# Stepwise mutation of a nanobody against Trichomonas vaginalis profilin

The target is profilin from Trichomonas vaginalis.

Target sequence: MENILNEMIGKCAGAAIFSHTGIVWYTTPGFYTNTNEFRNFANVFVPNSKCVYDGISFQNQVYLTLSLSDEIYIGITNTSFAIMCKCKECIVFAYDENKITYDRLKQATVQLAQKIKENNLDSQDLGK

Starting nanobody, numbered sequentially along the chain: EVQLVESGGGLVQAGGSLRLSCAASGFTASDAATYWYRQAPGKEREWVAAISIDGYPIYADSVKGRFTISRDNSKNTVYLQMNSLKPEDTAVYYCNVIRLDEWDSLEEYWGQGTQVTVSS

Backbone model:
Amino acid sequence: MENILNEMIGKCAGAAIFSHTGIVWYTTPGFYTNTNEFRNFANVFVPNSKCVYDGISFQNQVYLTLSLSDEIYIGITNTSFAIMCKCKECIVFAYDENKITYDRLKQATVQLAQKIKENNLDSQDLGK
Amino acid sequence: EVQLVESGGGLVQAGGSLRLSCAASGFTASDAATYWYRQAPGKEREWVAAISIDGYPIYADSVKGRFTISRDNSKNTVYLQMNSLKPEDTAVYYCNVIRLDEWDSLEEYWGQGTQVTVSS
Repeated sequence: MENILNEMIGKCAGAAIFSHTGIVWYTTPGFYTNTNEFRNFANVFVPNSKCVYDGISFQNQVYLTLSLSDEIYIGITNTSFAIMCKCKECIVFAYDENKITYDRLKQATVQLAQKIKENNLDSQDLGK
Repeated sequence: EVQLVESGGGLVQAGGSLRLSCAASGFTASDAATYWYRQAPGKEREWVAAISIDGYPIYADSVKGRFTISRDNSKNTVYLQMNSLKPEDTAVYYCNVIRLDEWDSLEEYWGQGTQVTVSS
């Protein structure tokens, strides 16, 4: 069986799919973090979220919002960037520590989120 | 054309204060994240403070409580207020801006730096 995140391997420092409450469904191998950090990122899409104002702690760095729409979040630190795409039941997350990869990783993350939406993958019981 | 003009550096006695300015042109400062870095002789460049597009400030531990970053949108300028200066704060201070352009591509700009020298 192919992992839905296989196409992200080698393209970023880490990628994950988690629920709107931060419950992890999938991660790329070797991705370090804890449950609270995914929950903090998931809260970005909650209306009037404090994390837009307070920053988001992740891997001992604080992510500052660079762009936020209804479905896409872009955050940065002094060394890294993170991209989130909101799906119906989950969020696709990717980050990298080399800003040169930004355009390519954003495209890959958006395309993966589109694949999930088009194939109803985020509404399956296995996606919990 | 995007330009960042840093100013406000100089020589100051330990315990003194300076305010650095990073005046932006060619883009709106509130559409970008702004970082202050510094580089002391013989050392690697290090991050000092940052301010988000929404005005949220963050600080390195070494300057927390002494430095304050702020933005004045009417002047399109980001400031770094440096209080209780120590000789170890001596460095060239750089303004760094990160934004998304009209094609949603990430752009990064650096100022030329301003010297801060703190004498004992």

Every structure and binding effect here is a computer prediction, not a measurement.

## Step 1: D54L+Y56T+L106G

In the nanobody's CDR2, D54 rests against target Y53, while Y56 lies on target Y53 and D54 and hydrogen-bonds to the latter's backbone. L106 in CDR3 contacts target K99 and Y102.

The variant ranks far worse than its parent, the best design so far. No reliable pose emerges, possibly because two large contacting side chains shrink at once.

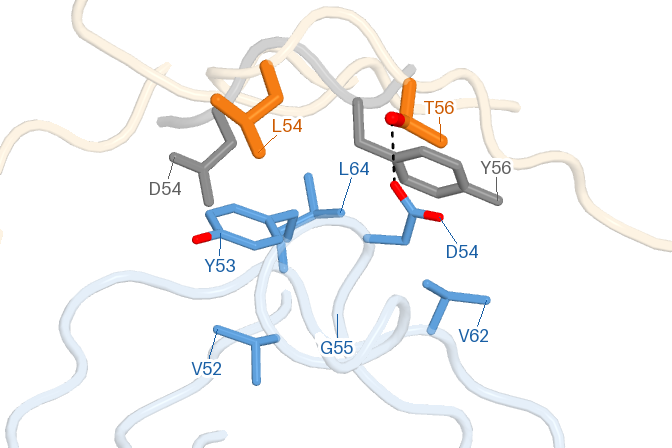
Y56T and D54L near target Y53, D54 and L64, with old side chains gray, new ones orange and target residues blue. In every panel, a dashed line is a polar contact in that particular model; a bond that most other predictions lack is treated as absent in the text.

## Step 2: S52N+Y56L+D104N

Binder S52 in CDR2 touches target L64, Y56 covers target Y53 and D54, and D104 in CDR3 forms a salt bridge with target K106.

Predicted affinity falls. N52 and N104 make hydrogen bonds with target V52 and K106, but the salt bridge goes and L56 touches only target D54. The losses probably outweigh the gains.

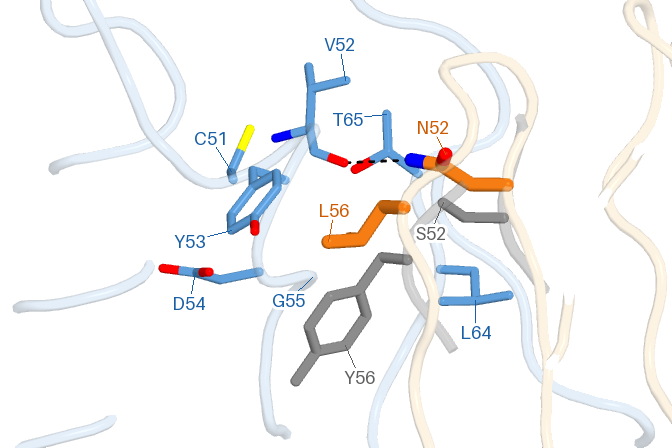
Y56L and S52N beside target V52, Y53, D54 and L64.

## Step 3: S52N+I53V+D104P

Binder S52 and I53 sit on target strand residues L64 and L66, and D104 pairs with target K106.

This combination is expected to be a much weaker binder. It has no dependable pose to inspect, though proline removes a charge and could distort CDR3.

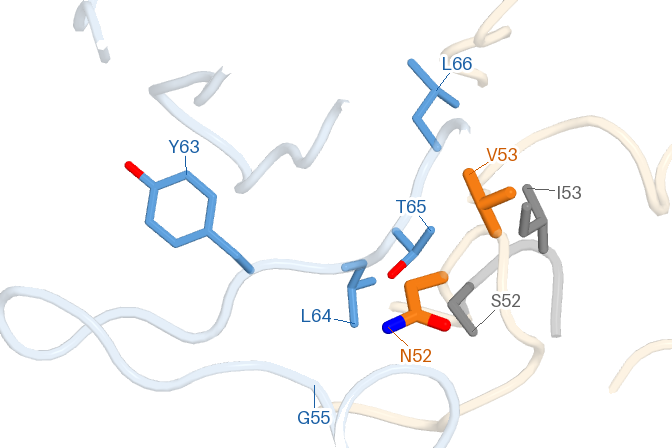
S52N and I53V laid onto the parent's pose, near target L64, T65 and L66.

## Step 4: Y56D+I98T+S105W

Binder Y56 lies on target Y53 and D54. In CDR3, I98 contacts target I76 and K99, and S105 hydrogen-bonds to target D103.

The design ranks far lower, and its placement is uncertain. An acid near target D54, lost hydrophobic surface and a bulky tryptophan are all plausible causes.

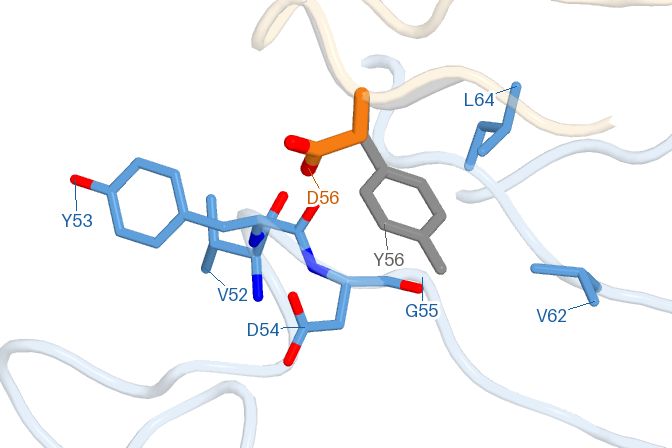
Y56D laid onto the parent's pose, near target Y53, D54 and L64.

## Step 5: D54S

Binder D54 leans on target Y53.

Predicted affinity rises, making this the new parent. Serine keeps that contact, although framework Y37 stops packing against target N78. The likely benefit is removing a negative charge near the target's own D54.

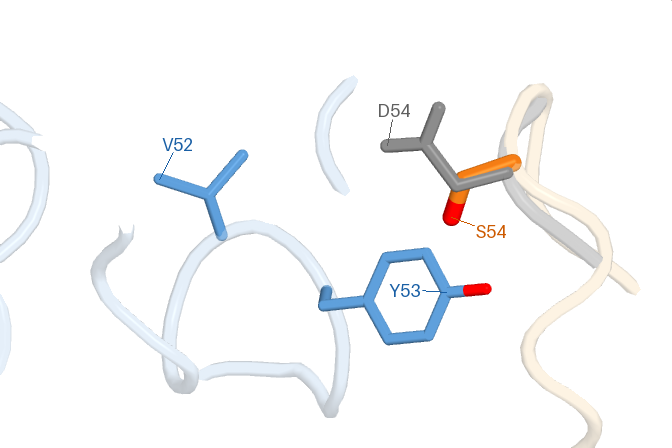
D54S next to target V52 and Y53.

## Step 6: I51Y+S52L+Y56F

In CDR2, I51 grazes target L64, S52 rests on it, and Y56 spans target Y53, D54, G55 and L64.

The result ranks much worse. The pose shifts: L52 and F56 meet target V52, Y51 finds no stable partner, and CDR1's Y35 leaves target T77 and N78 for L64 and T65. The added bulk may not fit the original arrangement.

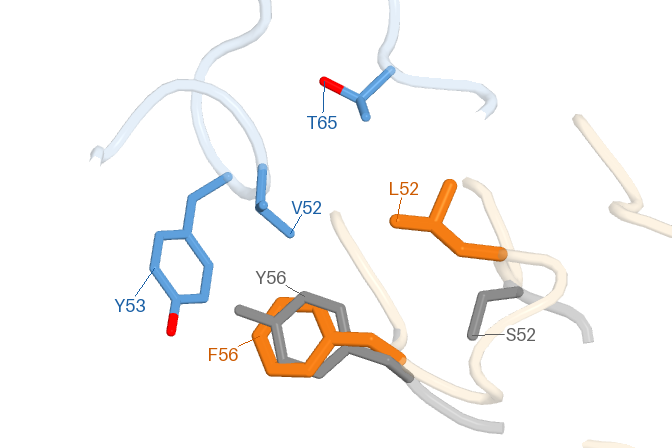
Y56F and S52L near target V52, Y53 and T65, with the parent laid onto the new pose.

## Step 7: R99I+L100I+S105L

In CDR3, R99 brushes target L66, L100 sits against target L66 and Y102, and S105 hydrogen-bonds to target D103.

Predicted affinity drops sharply. I99 makes no lasting contact, I100 trades target Y102 for I74, and L105 cannot supply serine's hydrogen bond. Weaker attachment to the helix carrying Y102 and D103 may be responsible.

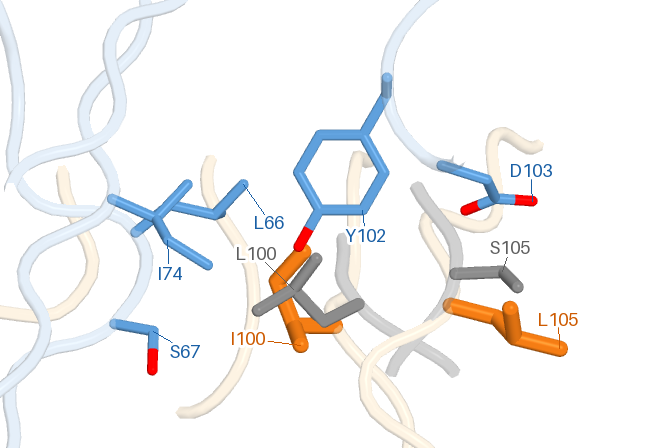
L100I and S105L among target L66, I74, Y102 and D103.

## Step 8: L106M

Binder L106 lies against target K99 and Y102.

The ranking is essentially unchanged, so the parent stays. Methionine keeps both contacts and reaches target I76, while binder Y56 loses its hydrogen bond to target D54. Either hydrophobic side chain seems acceptable here.

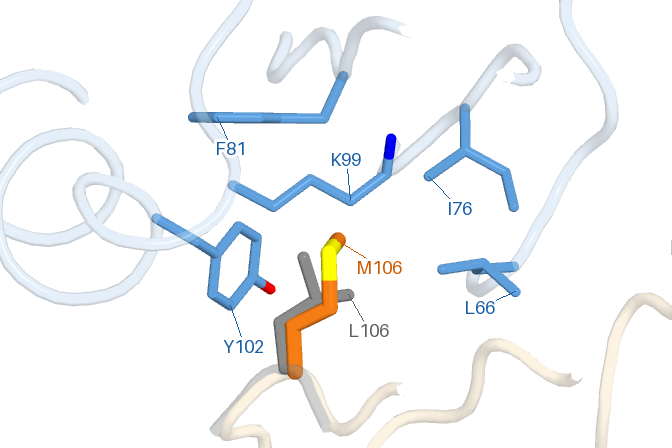
L106M beside target I76, K99 and Y102.

## Step 9: A33V

Binder A33 in CDR1 touches target I76.

The mutant is expected to be a stronger binder and becomes the parent. Valine reaches target L64 and L66 as well as I76. Filling this hydrophobic patch apparently outweighs what is lost: binder Y35's contact with I76, and hydrogen bonds from Y35 and Y37 to the backbone of target T77 and N78.

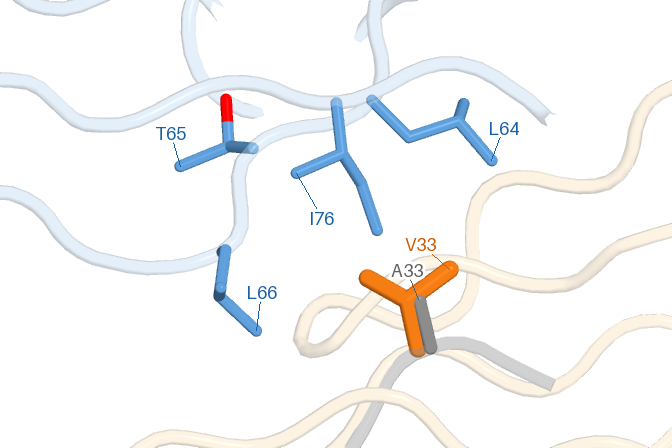
A33V facing target L64, L66 and I76.

## Step 10: Y35E+R99S+L100I

Binder Y35 lies along target T77 and N78, hydrogen-bonding to the N78 backbone. R99 skims target L66, and L100 contacts L66 and Y102.

The variant ranks far lower. S99 and I100 keep similar contacts, but E35 only grazes the target. Losing the aromatic ring is a likely cause, though it is not tested alone.

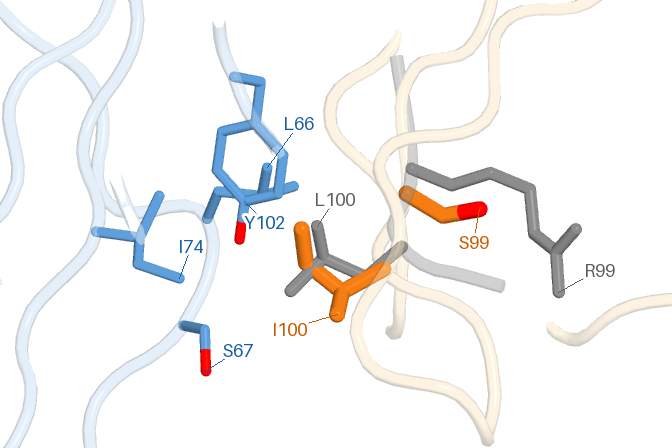
L100I and R99S near target L66 and Y102.

## Step 11: L100Y

Binder L100 nestles against target L66 and Y102.

A much weaker binder is predicted. Tyrosine keeps both contacts and adds target S67 and I74, but binder L106 loses target K99. The ring may be too large, disturbing CDR3 despite touching more of the target.

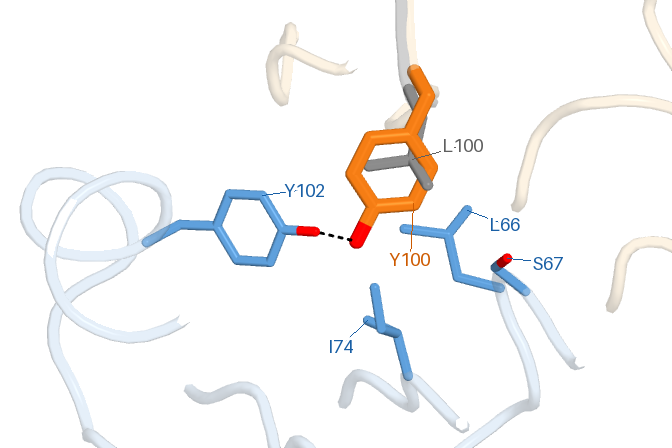
L100Y among target L66, S67, I74 and Y102.

## Step 12: Y56K+I58W+L100K

Binder Y56 covers target Y53 to G55 and L64, I58 in CDR2 contacts target V62 and L64, and L100 meets L66 and Y102.

Predicted affinity falls steeply. K56 forms a salt bridge with target D54 but loses Y53 and L64, while W58 keeps isoleucine's contacts and adds D54. K100 hydrogen-bonds to target S67, leaves Y102 and approaches target K106. Lost packing and charge repulsion probably both contribute.

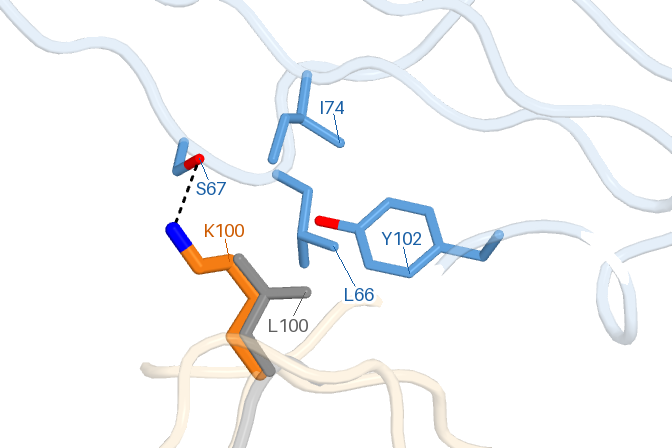
L100K near target L66, S67 and Y102.

## Step 13: L100T

The parent's L100 bridges target L66 and Y102.

This mutant ranks worse. Threonine touches only L66, and a new backbone hydrogen bond between binder D104 and target Y102 does not compensate. It is probably too short and polar for the site.

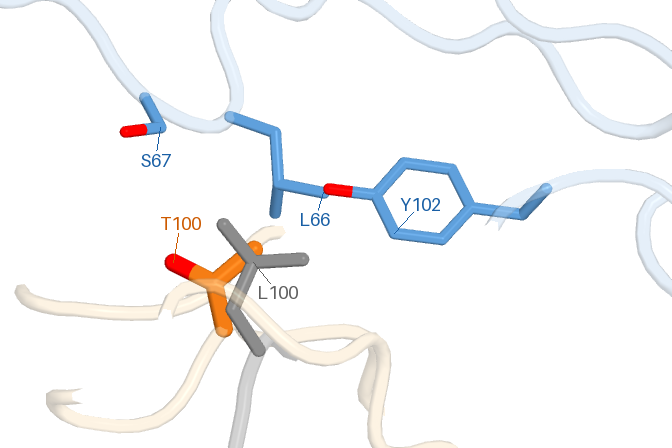
L100T with target L66, S67 and Y102.

## Step 14: Y56T+L100M+S105K

Binder Y56 spans target Y53 to G55 and L64, L100 contacts target L66 and Y102, and S105 hydrogen-bonds to target D103.

The design is expected to be a weaker binder. K105 gains a salt bridge with D103, but T56 holds only Y53, M100 swaps Y102 for I74, and binder V33 loses L66. Again, polar gains seem unable to cover lost packing.

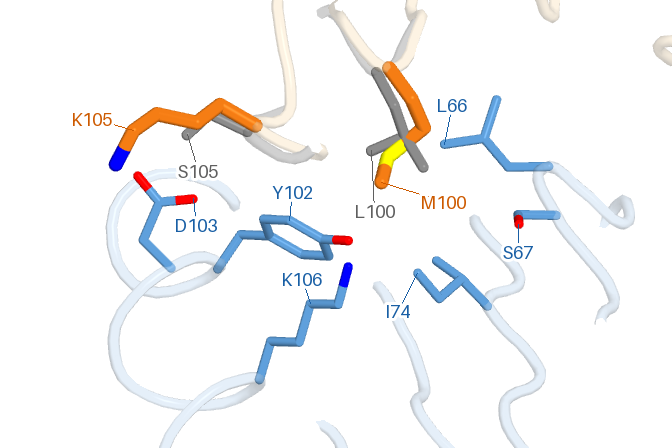
L100M and S105K near target L66, I74, Y102 and D103.

## Step 15: A50Y

Binder A50 in CDR2 makes only glancing contact with target L64.

The change ranks far worse. Tyrosine now presses on L64, while binder I58 loses that contact and Y56 loses target G55. The ring probably crowds out its neighbours.

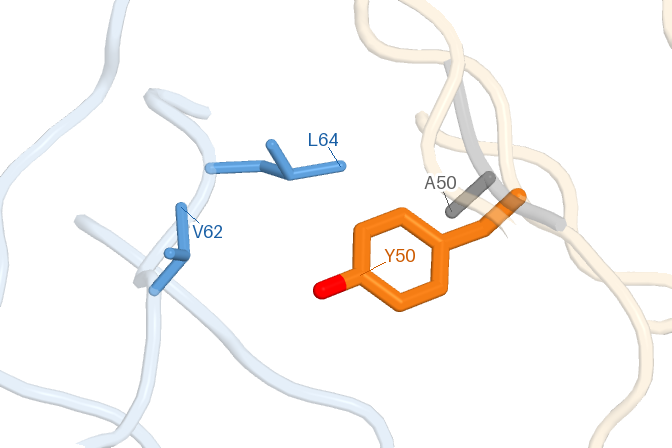
A50Y facing target V62 and L64.

## Step 16: Y56G+I58P+S105N

Binder Y56 covers target Y53 to G55 and L64, I58 rests on target V62 and L64, and S105 bonds to target D103.

Predicted affinity is much lower. G56 and N105 hardly reach the target, P58 keeps only L64, and binder I53 loses L66. Much of CDR2's contact surface disappears, which likely explains the drop.

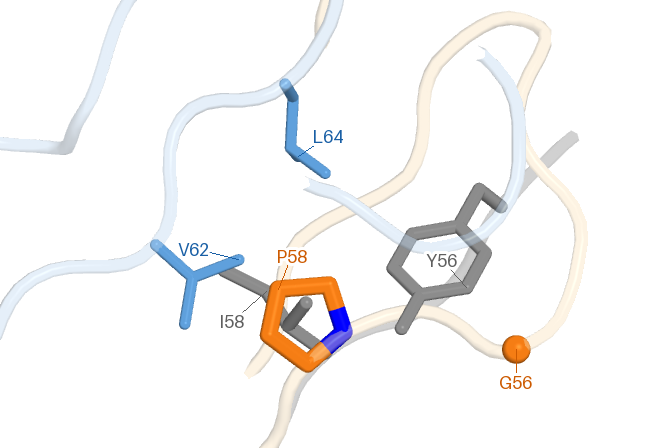
Y56G and I58P near target V62 and L64, with the parent laid onto the new pose.

## Step 17: I53V+S54Y+Y56R

Binder I53 contacts target T65 and L66, S54 touches target Y53, and Y56 spans target Y53 to G55 and L64.

The variant ranks higher and takes over as parent. V53 keeps its contacts and adds a backbone-to-backbone hydrogen bond with T65. Y54 covers target V52, Y53 and T65, while R56 retains Y53 and L64 and hydrogen-bonds to the backbone of target D54. Binder G55 also gains a backbone hydrogen bond to Y53. The loop seems to fit more closely, but no single mutation can be credited.

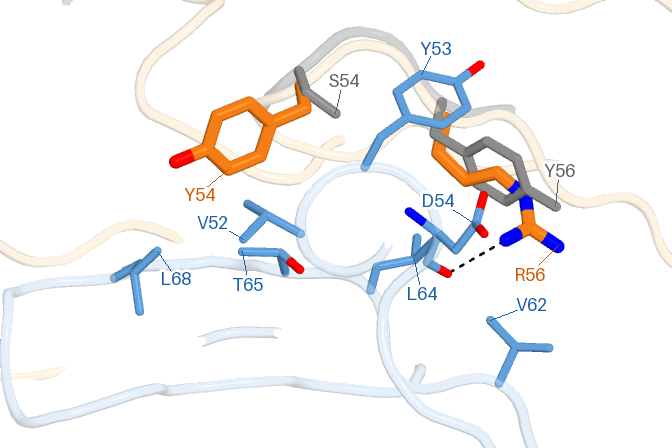
Y56R and S54Y among target V52, Y53, D54, L64 and T65.

## Step 18: Y54D+R56Y+L106I

Binder Y54 covers target V52, Y53 and T65, R56 contacts target Y53, D54 and L64, and L106 rests on target K99 and Y102.

Predicted affinity falls. Binder D54 loses tyrosine's packing and sits near target D54, Y56 moves to target C51, D54 and G55, and binder G55 loses its hydrogen bond. I106 keeps leucine's contacts and binder D104 regains its salt bridge, so the trouble probably lies in CDR2, consistent with the repulsion inferred in step 5.

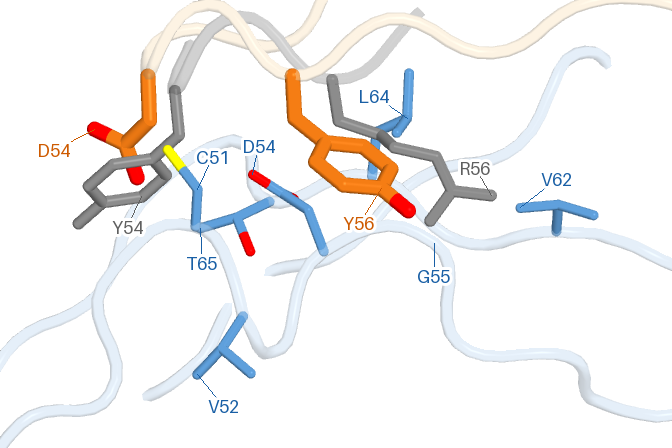
R56Y and Y54D near target C51, V52, D54 and G55.

## What the predictions favor against this profilin

The best design comes from step 17 and carries A33V+I53V+D54Y+Y56R. It ranks far better than the start, with a confidently modelled interface.

Final sequence: EVQLVESGGGLVQAGGSLRLSCAASGFTASDAVTYWYRQAPGKEREWVAAISVYGRPIYADSVKGRFTISRDNSKNTVYLQMNSLKPEDTAVYYCNVIRLDEWDSLEEYWGQGTQVTVSS

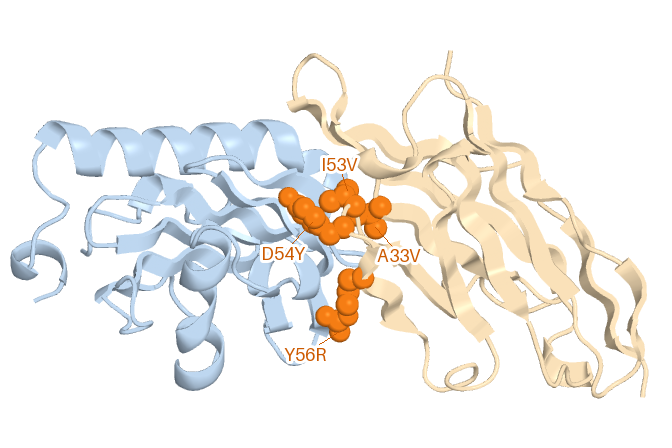
The final complex, with the target pale blue, the binder pale orange and side chains that differ from the start as orange spheres.

The predictions favor modest hydrophobic side chains over the target's strand residues V62, L64, L66 and I76, supplied by binder V33, V53, I58 and I98. Binder position 100 does best with leucine, bridging target L66 and Y102; both tyrosine and threonine rank lower on their own. At 106, leucine or methionine suits target K99 and Y102.

Around target V52 to D54, the favored arrangement is an uncharged residue at binder 54 and a large side chain at 56 that reaches both target Y53 and L64, best seen with Y54 and R56 together. Binder Y35 on target T77 and N78, and S105 bonded to target D103, look worth keeping, though neither is mutated alone.

The predictions argue against an acid at binder 54, bulky rings at 50 or 100, and giving up hydrophobic packing for a new hydrogen bond or salt bridge.